Side-chain changes in an antibody Fv modelled against a DUF3853 family protein

The target was a DUF3853 family protein from Bacteroidales, possibly a single domain of it: MNIDELKQKPVAMMTGEELSFLIDSRMATWATEIASLSQRRIYYGIEGIAQIFGCSVPTANRIKKSGVIDDAITQIDRQIVIDGNLALELAKKAGTIKVKGDNKAHEV

The starting Fv, numbered sequentially along each chain, was: VH: QVHLVQSGAEVKEPGSSVTVSCKASGGSISNYVVSWVRQAPGQGLEWMGGIAPSDGIATSAQRFQGRVTFTADESTTTVYMDLSSLRSDDTAVYYCARDAHPALIIQSRPLFDYFDSWGQGTLVTVSS VL: EIVMTQSPATLSLSSGERATLSCRASRSIDNDLAWYQQKPGQAPRLLIYDASTRATGFSARFAGSGSGTEFTLTISSLQSEDSAIYYCQQYSNILALTFGQGTKVEIK

Computed backbone of the complex, before any changes:
Amino acid sequence: MNIDELKQKPVAMMTGEELSFLIDSRMATWATEIASLSQRRIYYGIEGIAQIFGCSVPTANRIKKSGVIDDAITQIDRQIVIDGNLALELAKKAGTIKVKGDNKAHEV
Amino acid sequence: QVHLVQSGAEVKEPGSSVTVSCKASGGSISNYVVSWVRQAPGQGLEWMGGIAPSDGIATSAQRFQGRVTFTADESTTTVYMDLSSLRSDDTAVYYCARDAHPALIIQSRPLFDYFDSWGQGTLVTVSS
Amino acid sequence: EIVMTQSPATLSLSSGERATLSCRASRSIDNDLAWYQQKPGQAPRLLIYDASTRATGFSARFAGSGSGTEFTLTISSLQSEDSAIYYCQQYSNILALTFGQGTKVEIK
Repeated sequence: MNIDELKQKPVAMMTGEELSFLIDSRMATWATEIASLSQRRIYYGIEGIAQIFGCSVPTANRIKKSGVIDDAITQIDRQIVIDGNLALELAKKAGTIKVKGDNKAHEV
Repeated sequence: QVHLVQSGAEVKEPGSSVTVSCKASGGSISNYVVSWVRQAPGQGLEWMGGIAPSDGIATSAQRFQGRVTFTADESTTTVYMDLSSLRSDDTAVYYCARDAHPALIIQSRPLFDYFDSWGQGTLVTVSS
Repeated sequence: EIVMTQSPATLSLSSGERATLSCRASRSIDNDLAWYQQKPGQAPRLLIYDASTRATGFSARFAGSGSGTEFTLTISSLQSEDSAIYYCQQYSNILALTFGQGTKVEIK
């Protein structure tokens, strides 16, 4: 049974088996998409970058300015939206981000 | 507030090397990037690169690649600039300068911003 | 490479006059601009950072302004101790810092 063929078929011409298969297939697709969305952590603004990396706002600005997480950032007007999981992956591929802190050194 | 004290003036022959030291007092530099900036007589400022002392990670400006090396000794709170294959146009005052922000290292390179503390400068003269 | 161009090369004014120094970047640097004051025989001294924030120890007579590609340092009432060379420096390219060629301010 081919899902692509069923998508082109009028509902009035489907058997109960075909309709049941189409519904099950669509529900499995939606469950996969929902699971993907629930794993995604979306952050906003420079403060969002600070939360992702556990650092100060000035340090988050410098991370953004470095360009290392640019592919995780979407600019919307004066606001940025950051895919947190992708930002962490990009930073990991770029090597360790190390921040020497005010009182104590912190790994970011 | 940190004070940066540099080694004394040097007179060098063409083709030789020079090492300039920069020692911190009144504060630590191990958590800060230290840059080197030179100024030829009557000329402007030229960034040469710098080092994150605690990690020993350095970057040279493209113009000086292959000729300049930056090192640090945390036990003495001192950073060093070694410039090799000296030419007469390397005659300049060499400054060390501390970055205003704590060191940030990304992709195994330190990031550089602006400088809130400067050493007194070291005149290096390369005879023509 | 981001080229920083300062004008004028020399500014000769009487005490009490208003000095206006220009700095232009070859591409947008947002507000990633510092100004330094260098007196004869001395190291440069940080004067302005983030285009408009005055460093500790400088009078309110010093004001920085601008963003993008055009920046201005204004000294509202020149005094004899302001005779120096002033440099702008960009840090938008955090791996290749560049300075302007300087503006010499002289008091007649």

Every structure and binding outcome below was computed, and none was measured.

The first trial changed S to G at VH position 108 and A to P at VL position 96. The starting design had no reliable placement on the target, so neither old residue had assignable contacts. The changes seemed to hurt predicted binding. The variant's placement was also uncertain, leaving the decline unexplained.

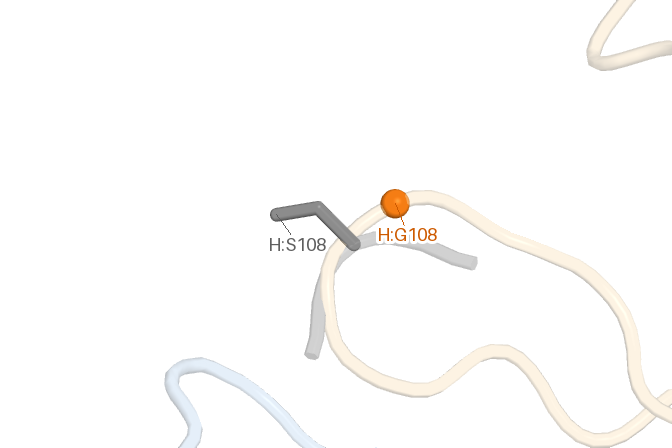
S to G at VH 108, with no target residue near enough to draw; close-ups show old side chains gray, new ones orange and target residues blue. These views use one predicted model apiece and draw its polar contacts as dashes; the discussion ignores those that don't recur across predictions.

The second trial changed P to Y at VH position 102 and I to Q at VH position 105, both in CDR-H3 and without known partners. This binder was predicted to underperform the running best, still the starting design, and it found no dependable position either.

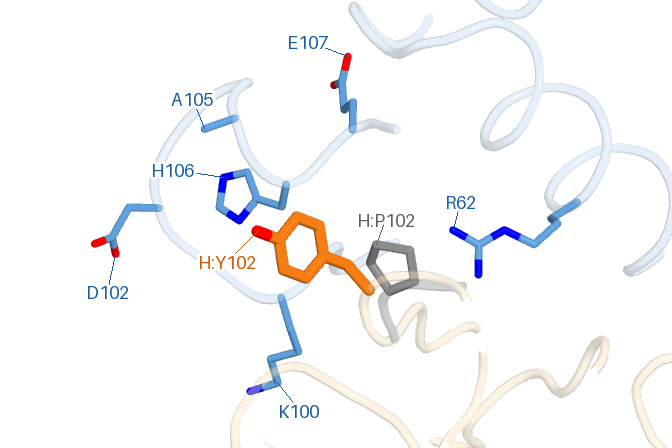
P to Y at VH 102, with target R62, D102 and H106.

The third trial changed L to M at position 104, I to L at 106 and D to R at 113 in VH, and Y to H at VL position 91. Their original contacts were likewise unknown. For predicted binding, the set was detrimental, and no trustworthy interface emerged to show why.

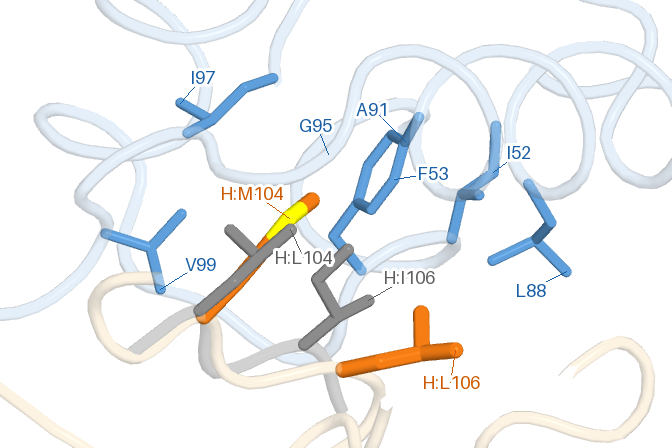
L to M at VH 104 and I to L at VH 106, with target I52, F53 and I97, the old binder overlaid on the new pose.

The fourth trial changed N to D at position 31 and I to F at 106 in VH, and D to E at 32 and S to N at 92 in VL, again without established contacts. These changes appeared to hurt computed binding, and the docking remained unresolved.

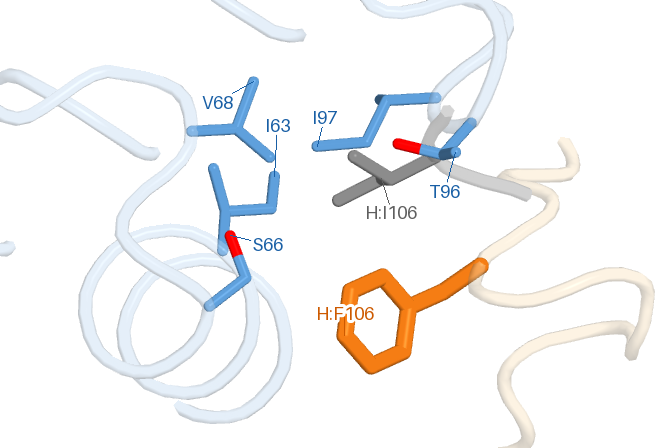
I to F at VH 106, with target I63, S66 and V68.

The fifth trial changed four VH residues with no defined partners: Y to Q at position 32, D to S at 55, H to L at 101 and Q to R at 107. This binder was predicted to outbind the running best and replaced it. An interface was now discernible. VH L101 lay against target P58 and R62, while VH R107 hydrogen-bonded to the backbone of target S66 and made a backbone-to-backbone bond with target A94. VH Q32 and S55 had no persistent contacts. Leucine plausibly suited the proline ring and arginine's aliphatic stem, and the new arginine offered a long hydrogen-bond donor, although neither change was tested alone.

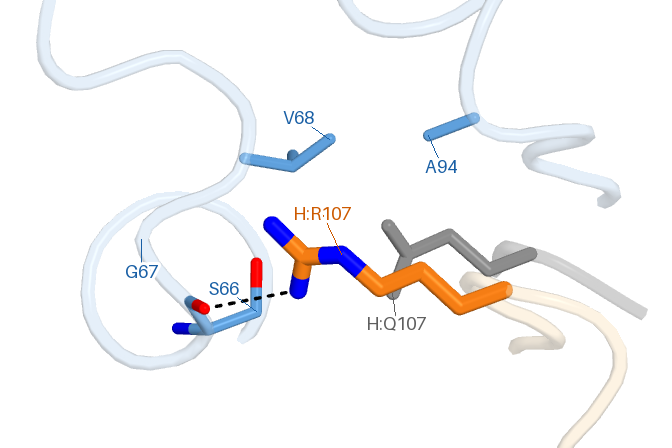
Q to R at VH 107, with target S66, G67, V68 and A94.

The sixth trial changed L to E at position 101, L to W at 104, L to Q at 111 and D to Y at 113, all in VH. All four old residues met target R62, VH D113 through a salt bridge. VH L101 also touched target P58, and VH L104 touched target T59 and K98. For predicted binding, the combination was strongly detrimental. The defined interface disappeared, perhaps because the hydrophobic cover and countercharge around target R62 were disturbed together.

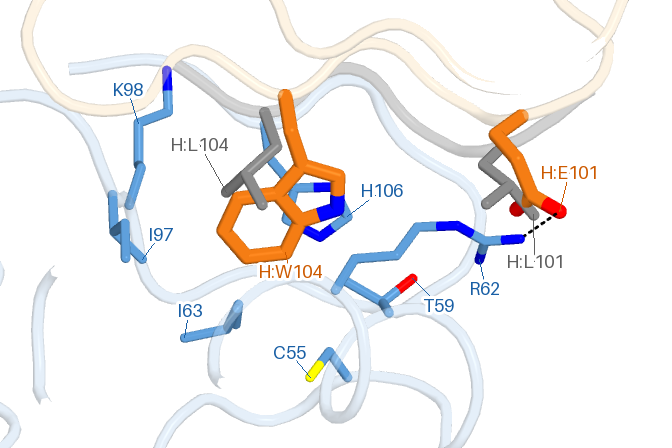
L to W at VH 104 and L to E at VH 101, with target T59, R62 and K98.

The seventh trial changed A to G at position 103 and L to T at 104 in VH, and Y to F at 91 and I to F at 94 in VL. VH A103 had grazed target I97, K98 and V99, beside the contacts of VH L104. VL Y91 had made a backbone hydrogen bond to target K65, and VL I94 had rested against target K65 and S66. The changes seemed to hurt predicted binding badly. No reliable placement survived; the smaller VH side chains may have left gaps, though the VL changes could equally have contributed.

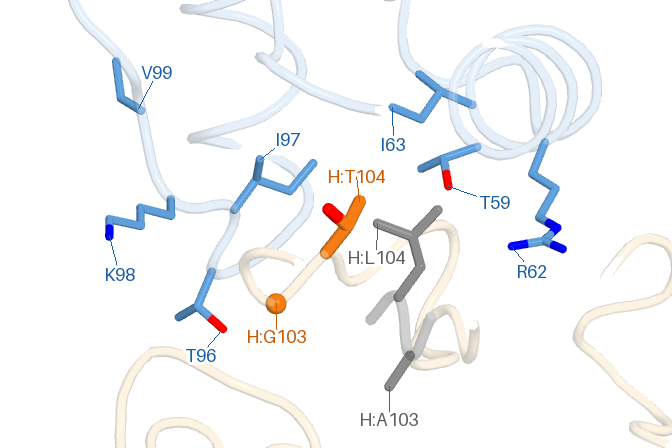
L to T at VH 104 and A to G at VH 103, with target T59, R62, I97 and K98.

The eighth trial changed L to G at position 101 and I to S at 105 in VH, and D to Q at 32 and S to I at 92 in VL. VH L101 had covered target P58 and R62, and VH I105 had met target I97 through both packing and a backbone hydrogen bond. VL D32 had formed a salt bridge with target K65, which VL S92 only brushed. This binder was predicted to fall far short of the running best. Its position became uncertain, plausibly from losing two hydrophobic side chains and a charge pair at once.

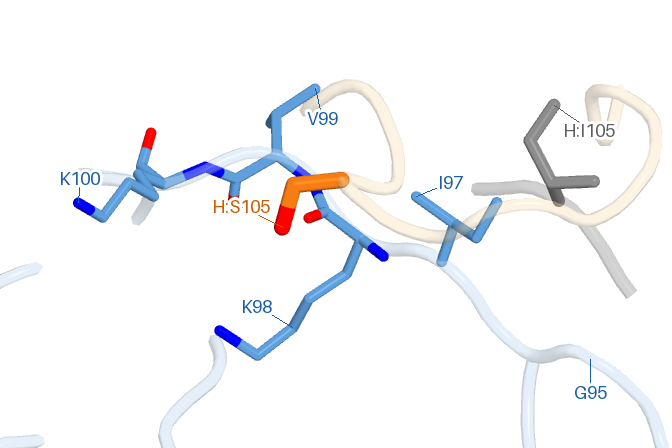
I to S at VH 105, with target I97, K98 and V99, the variant overlaid on the earlier design's pose.

The ninth trial changed N to D at position 31, Q to Y at 32 and D to E at 116 in VH, and I to T at VL position 94. VH N31 had touched target V99, and VL I94 target K65 and S66; the others had no lasting partners. For predicted binding, the set was roughly neutral and was not kept. VH D31 still met target V99, but VL T94 lost its contacts and VH I106 left target T96. Those contacts thus appeared dispensable, as did the earlier glutamine at VH 32.

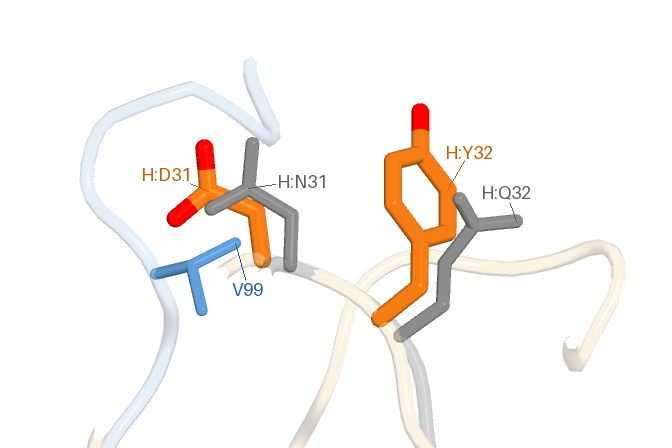
N to D at VH 31 and Q to Y at VH 32, with target V99.

The tenth trial changed N to D at position 31 and Y to H at 114 in VH, and S to Q at 92 and A to H at 96 in VL. Only VH N31, against target V99, and VL S92, lightly against target K65, had made contact. The changes seemed to do little to predicted binding and were dropped. Both contacts persisted, while the salt bridge between VH D113 and target R62 vanished, suggesting that this pair was not essential on its own.

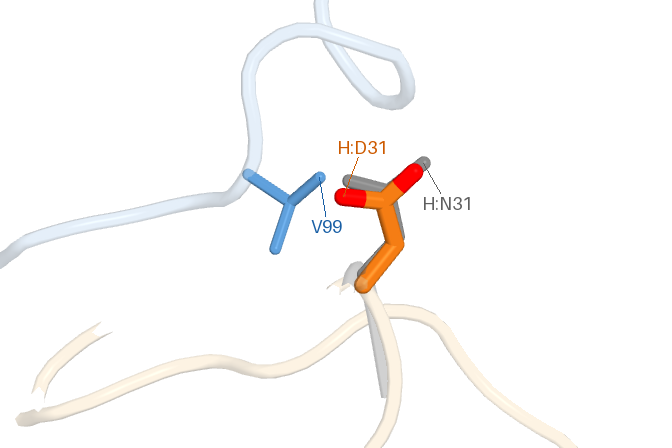
N to D at VH 31, with target V99.

The eleventh trial changed S to N at position 55, P to F at 102 and L to V at 111 in VH, and L to T at VL position 95. VH P102 had made a backbone hydrogen bond to target R62 and touched target D102, and VH L111 had lain against target R62. The other two had no consistent contacts. This binder was predicted to outbind the running best by a wide margin and succeeded it. VH F102 kept the hydrogen bond and spread across target V99, G101 and D102. VH V111 still met target R62, VH N55 grazed target I97, and VL T95 remained unengaged. The ring's broader coverage of the target loop was a likely contributor, though it was not isolated. Tyrosine here had accompanied a decline in the second trial, but in a poorly placed binder that also lost VH I105.

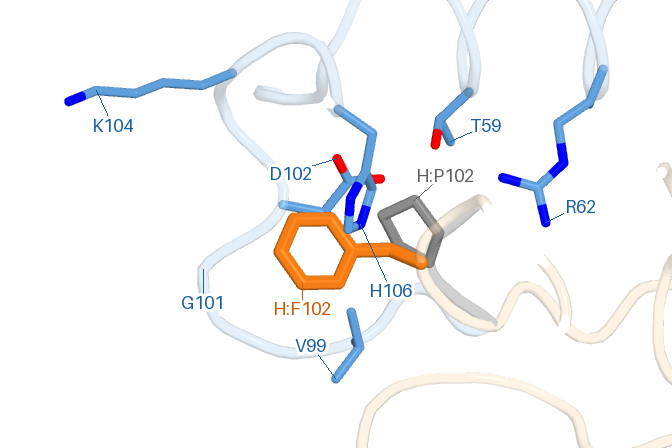
P to F at VH 102, with target R62, V99, G101, D102 and H106.

The twelfth trial changed N to E at VH position 31, which had touched target V99, and A to H at VL position 96, which had no regular partner. For predicted binding, the pair was beneficial, and the variant became the running best. VH E31 only skimmed target V99 and VL H96 made no lasting contact, so the contacts did not explain the gain.

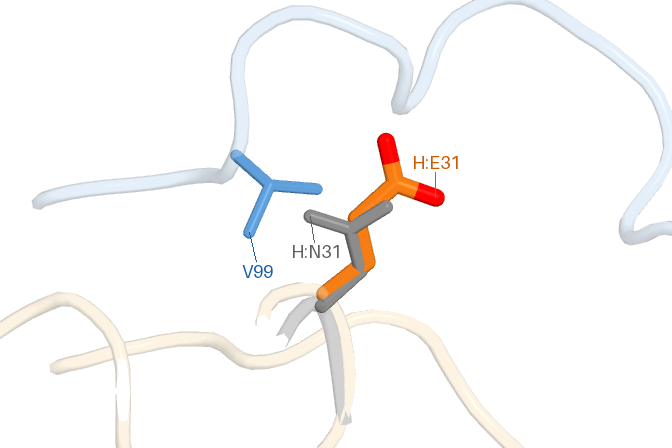
N to E at VH 31, with target V99.

The thirteenth trial changed L to R at position 104, I to L at 105 and I to V at 106 in VH, and S to T at VL position 92. The old VH residues had met target T59, R62 and K98, target I97, and target S66, respectively, while VL S92 brushed target K65. The changes seemed to hurt predicted binding severely. The binder lost its defined placement. A positive charge between target R62 and K98 was a plausible cause, although the neighbouring changes may also have spoiled the fit.

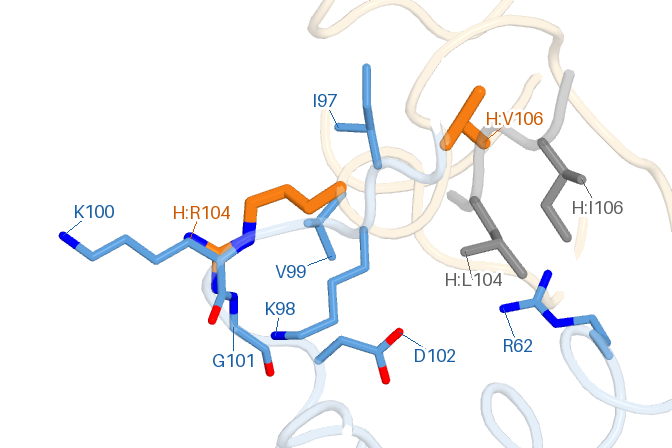
L to R at VH 104 and I to V at VH 106, with target R62, I97 and K98, the variant overlaid on the earlier design's pose.

The fourteenth trial changed A to S at VH position 52, which had no stable contact, and S to Q at VL position 92, at the fringe of target K65. This binder was predicted to roughly match the running best, which was retained. VH S52 stayed unengaged and VL Q92 still only grazed target K65, consistent with both positions being peripheral.

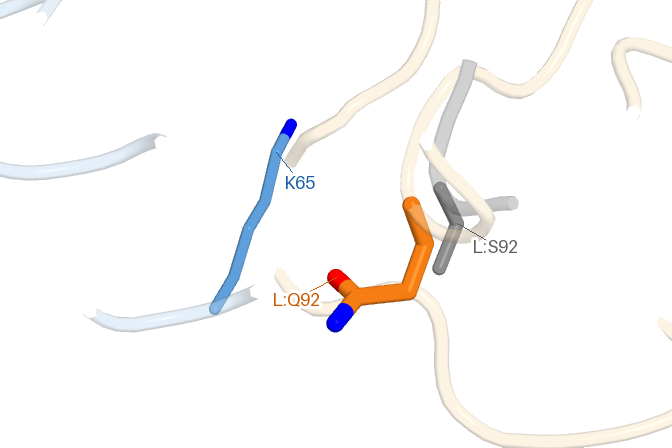
S to Q at VL 92, with target K65.

The best design overall came from the twelfth trial, carried the changes of the fifth and eleventh as well, and was predicted to bind far better than the start, with a well-defined interface: VH: QVHLVQSGAEVKEPGSSVTVSCKASGGSISEQVVSWVRQAPGQGLEWMGGIAPSNGIATSAQRFQGRVTFTADESTTTVYMDLSSLRSDDTAVYYCARDALFALIIRSRPVFDYFDSWGQGTLVTVSS VL: EIVMTQSPATLSLSSGERATLSCRASRSIDNDLAWYQQKPGQAPRLLIYDASTRATGFSARFAGSGSGTEFTLTISSLQSEDSAIYYCQQYSNITHLTFGQGTKVEIK

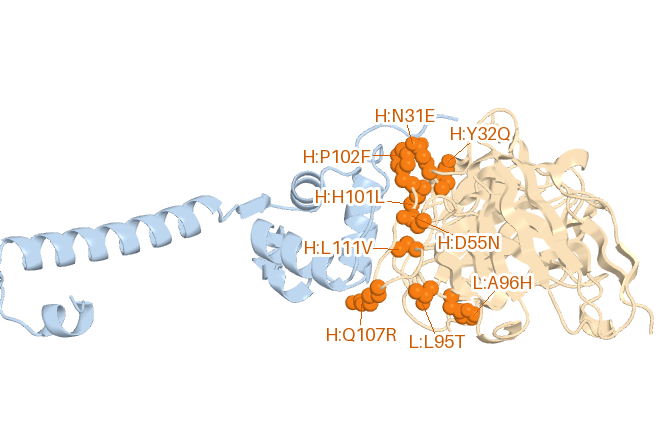
The final complex, with the target pale blue, the binder pale orange and side chains differing from the start as orange spheres.

The predictions favored a largely hydrophobic CDR-H3 spanning the target's helical surface around R62 and its loop from I97 to H106. They favored aliphatic side chains at VH 101, 104 and 111 around target R62, with aspartate at VH 113 as a possibly dispensable countercharge. Phenylalanine at VH 102 covered target V99, D102 and H106, isoleucines at VH 105 and 106 met target I97 and S66, and arginine at VH 107 bonded to the backbone at target S66 and A94. Target K65 was held by the acidic VL D32, a backbone bond involving VL Y91 and the more replaceable VL I94. The predictions disfavored glycine or glutamate at VH 101, every tested replacement of VH L104, I105 or I106, and changes to VL D32 or Y91. Each was tried only in combination, so these cautions applied more firmly to the group than to any single position.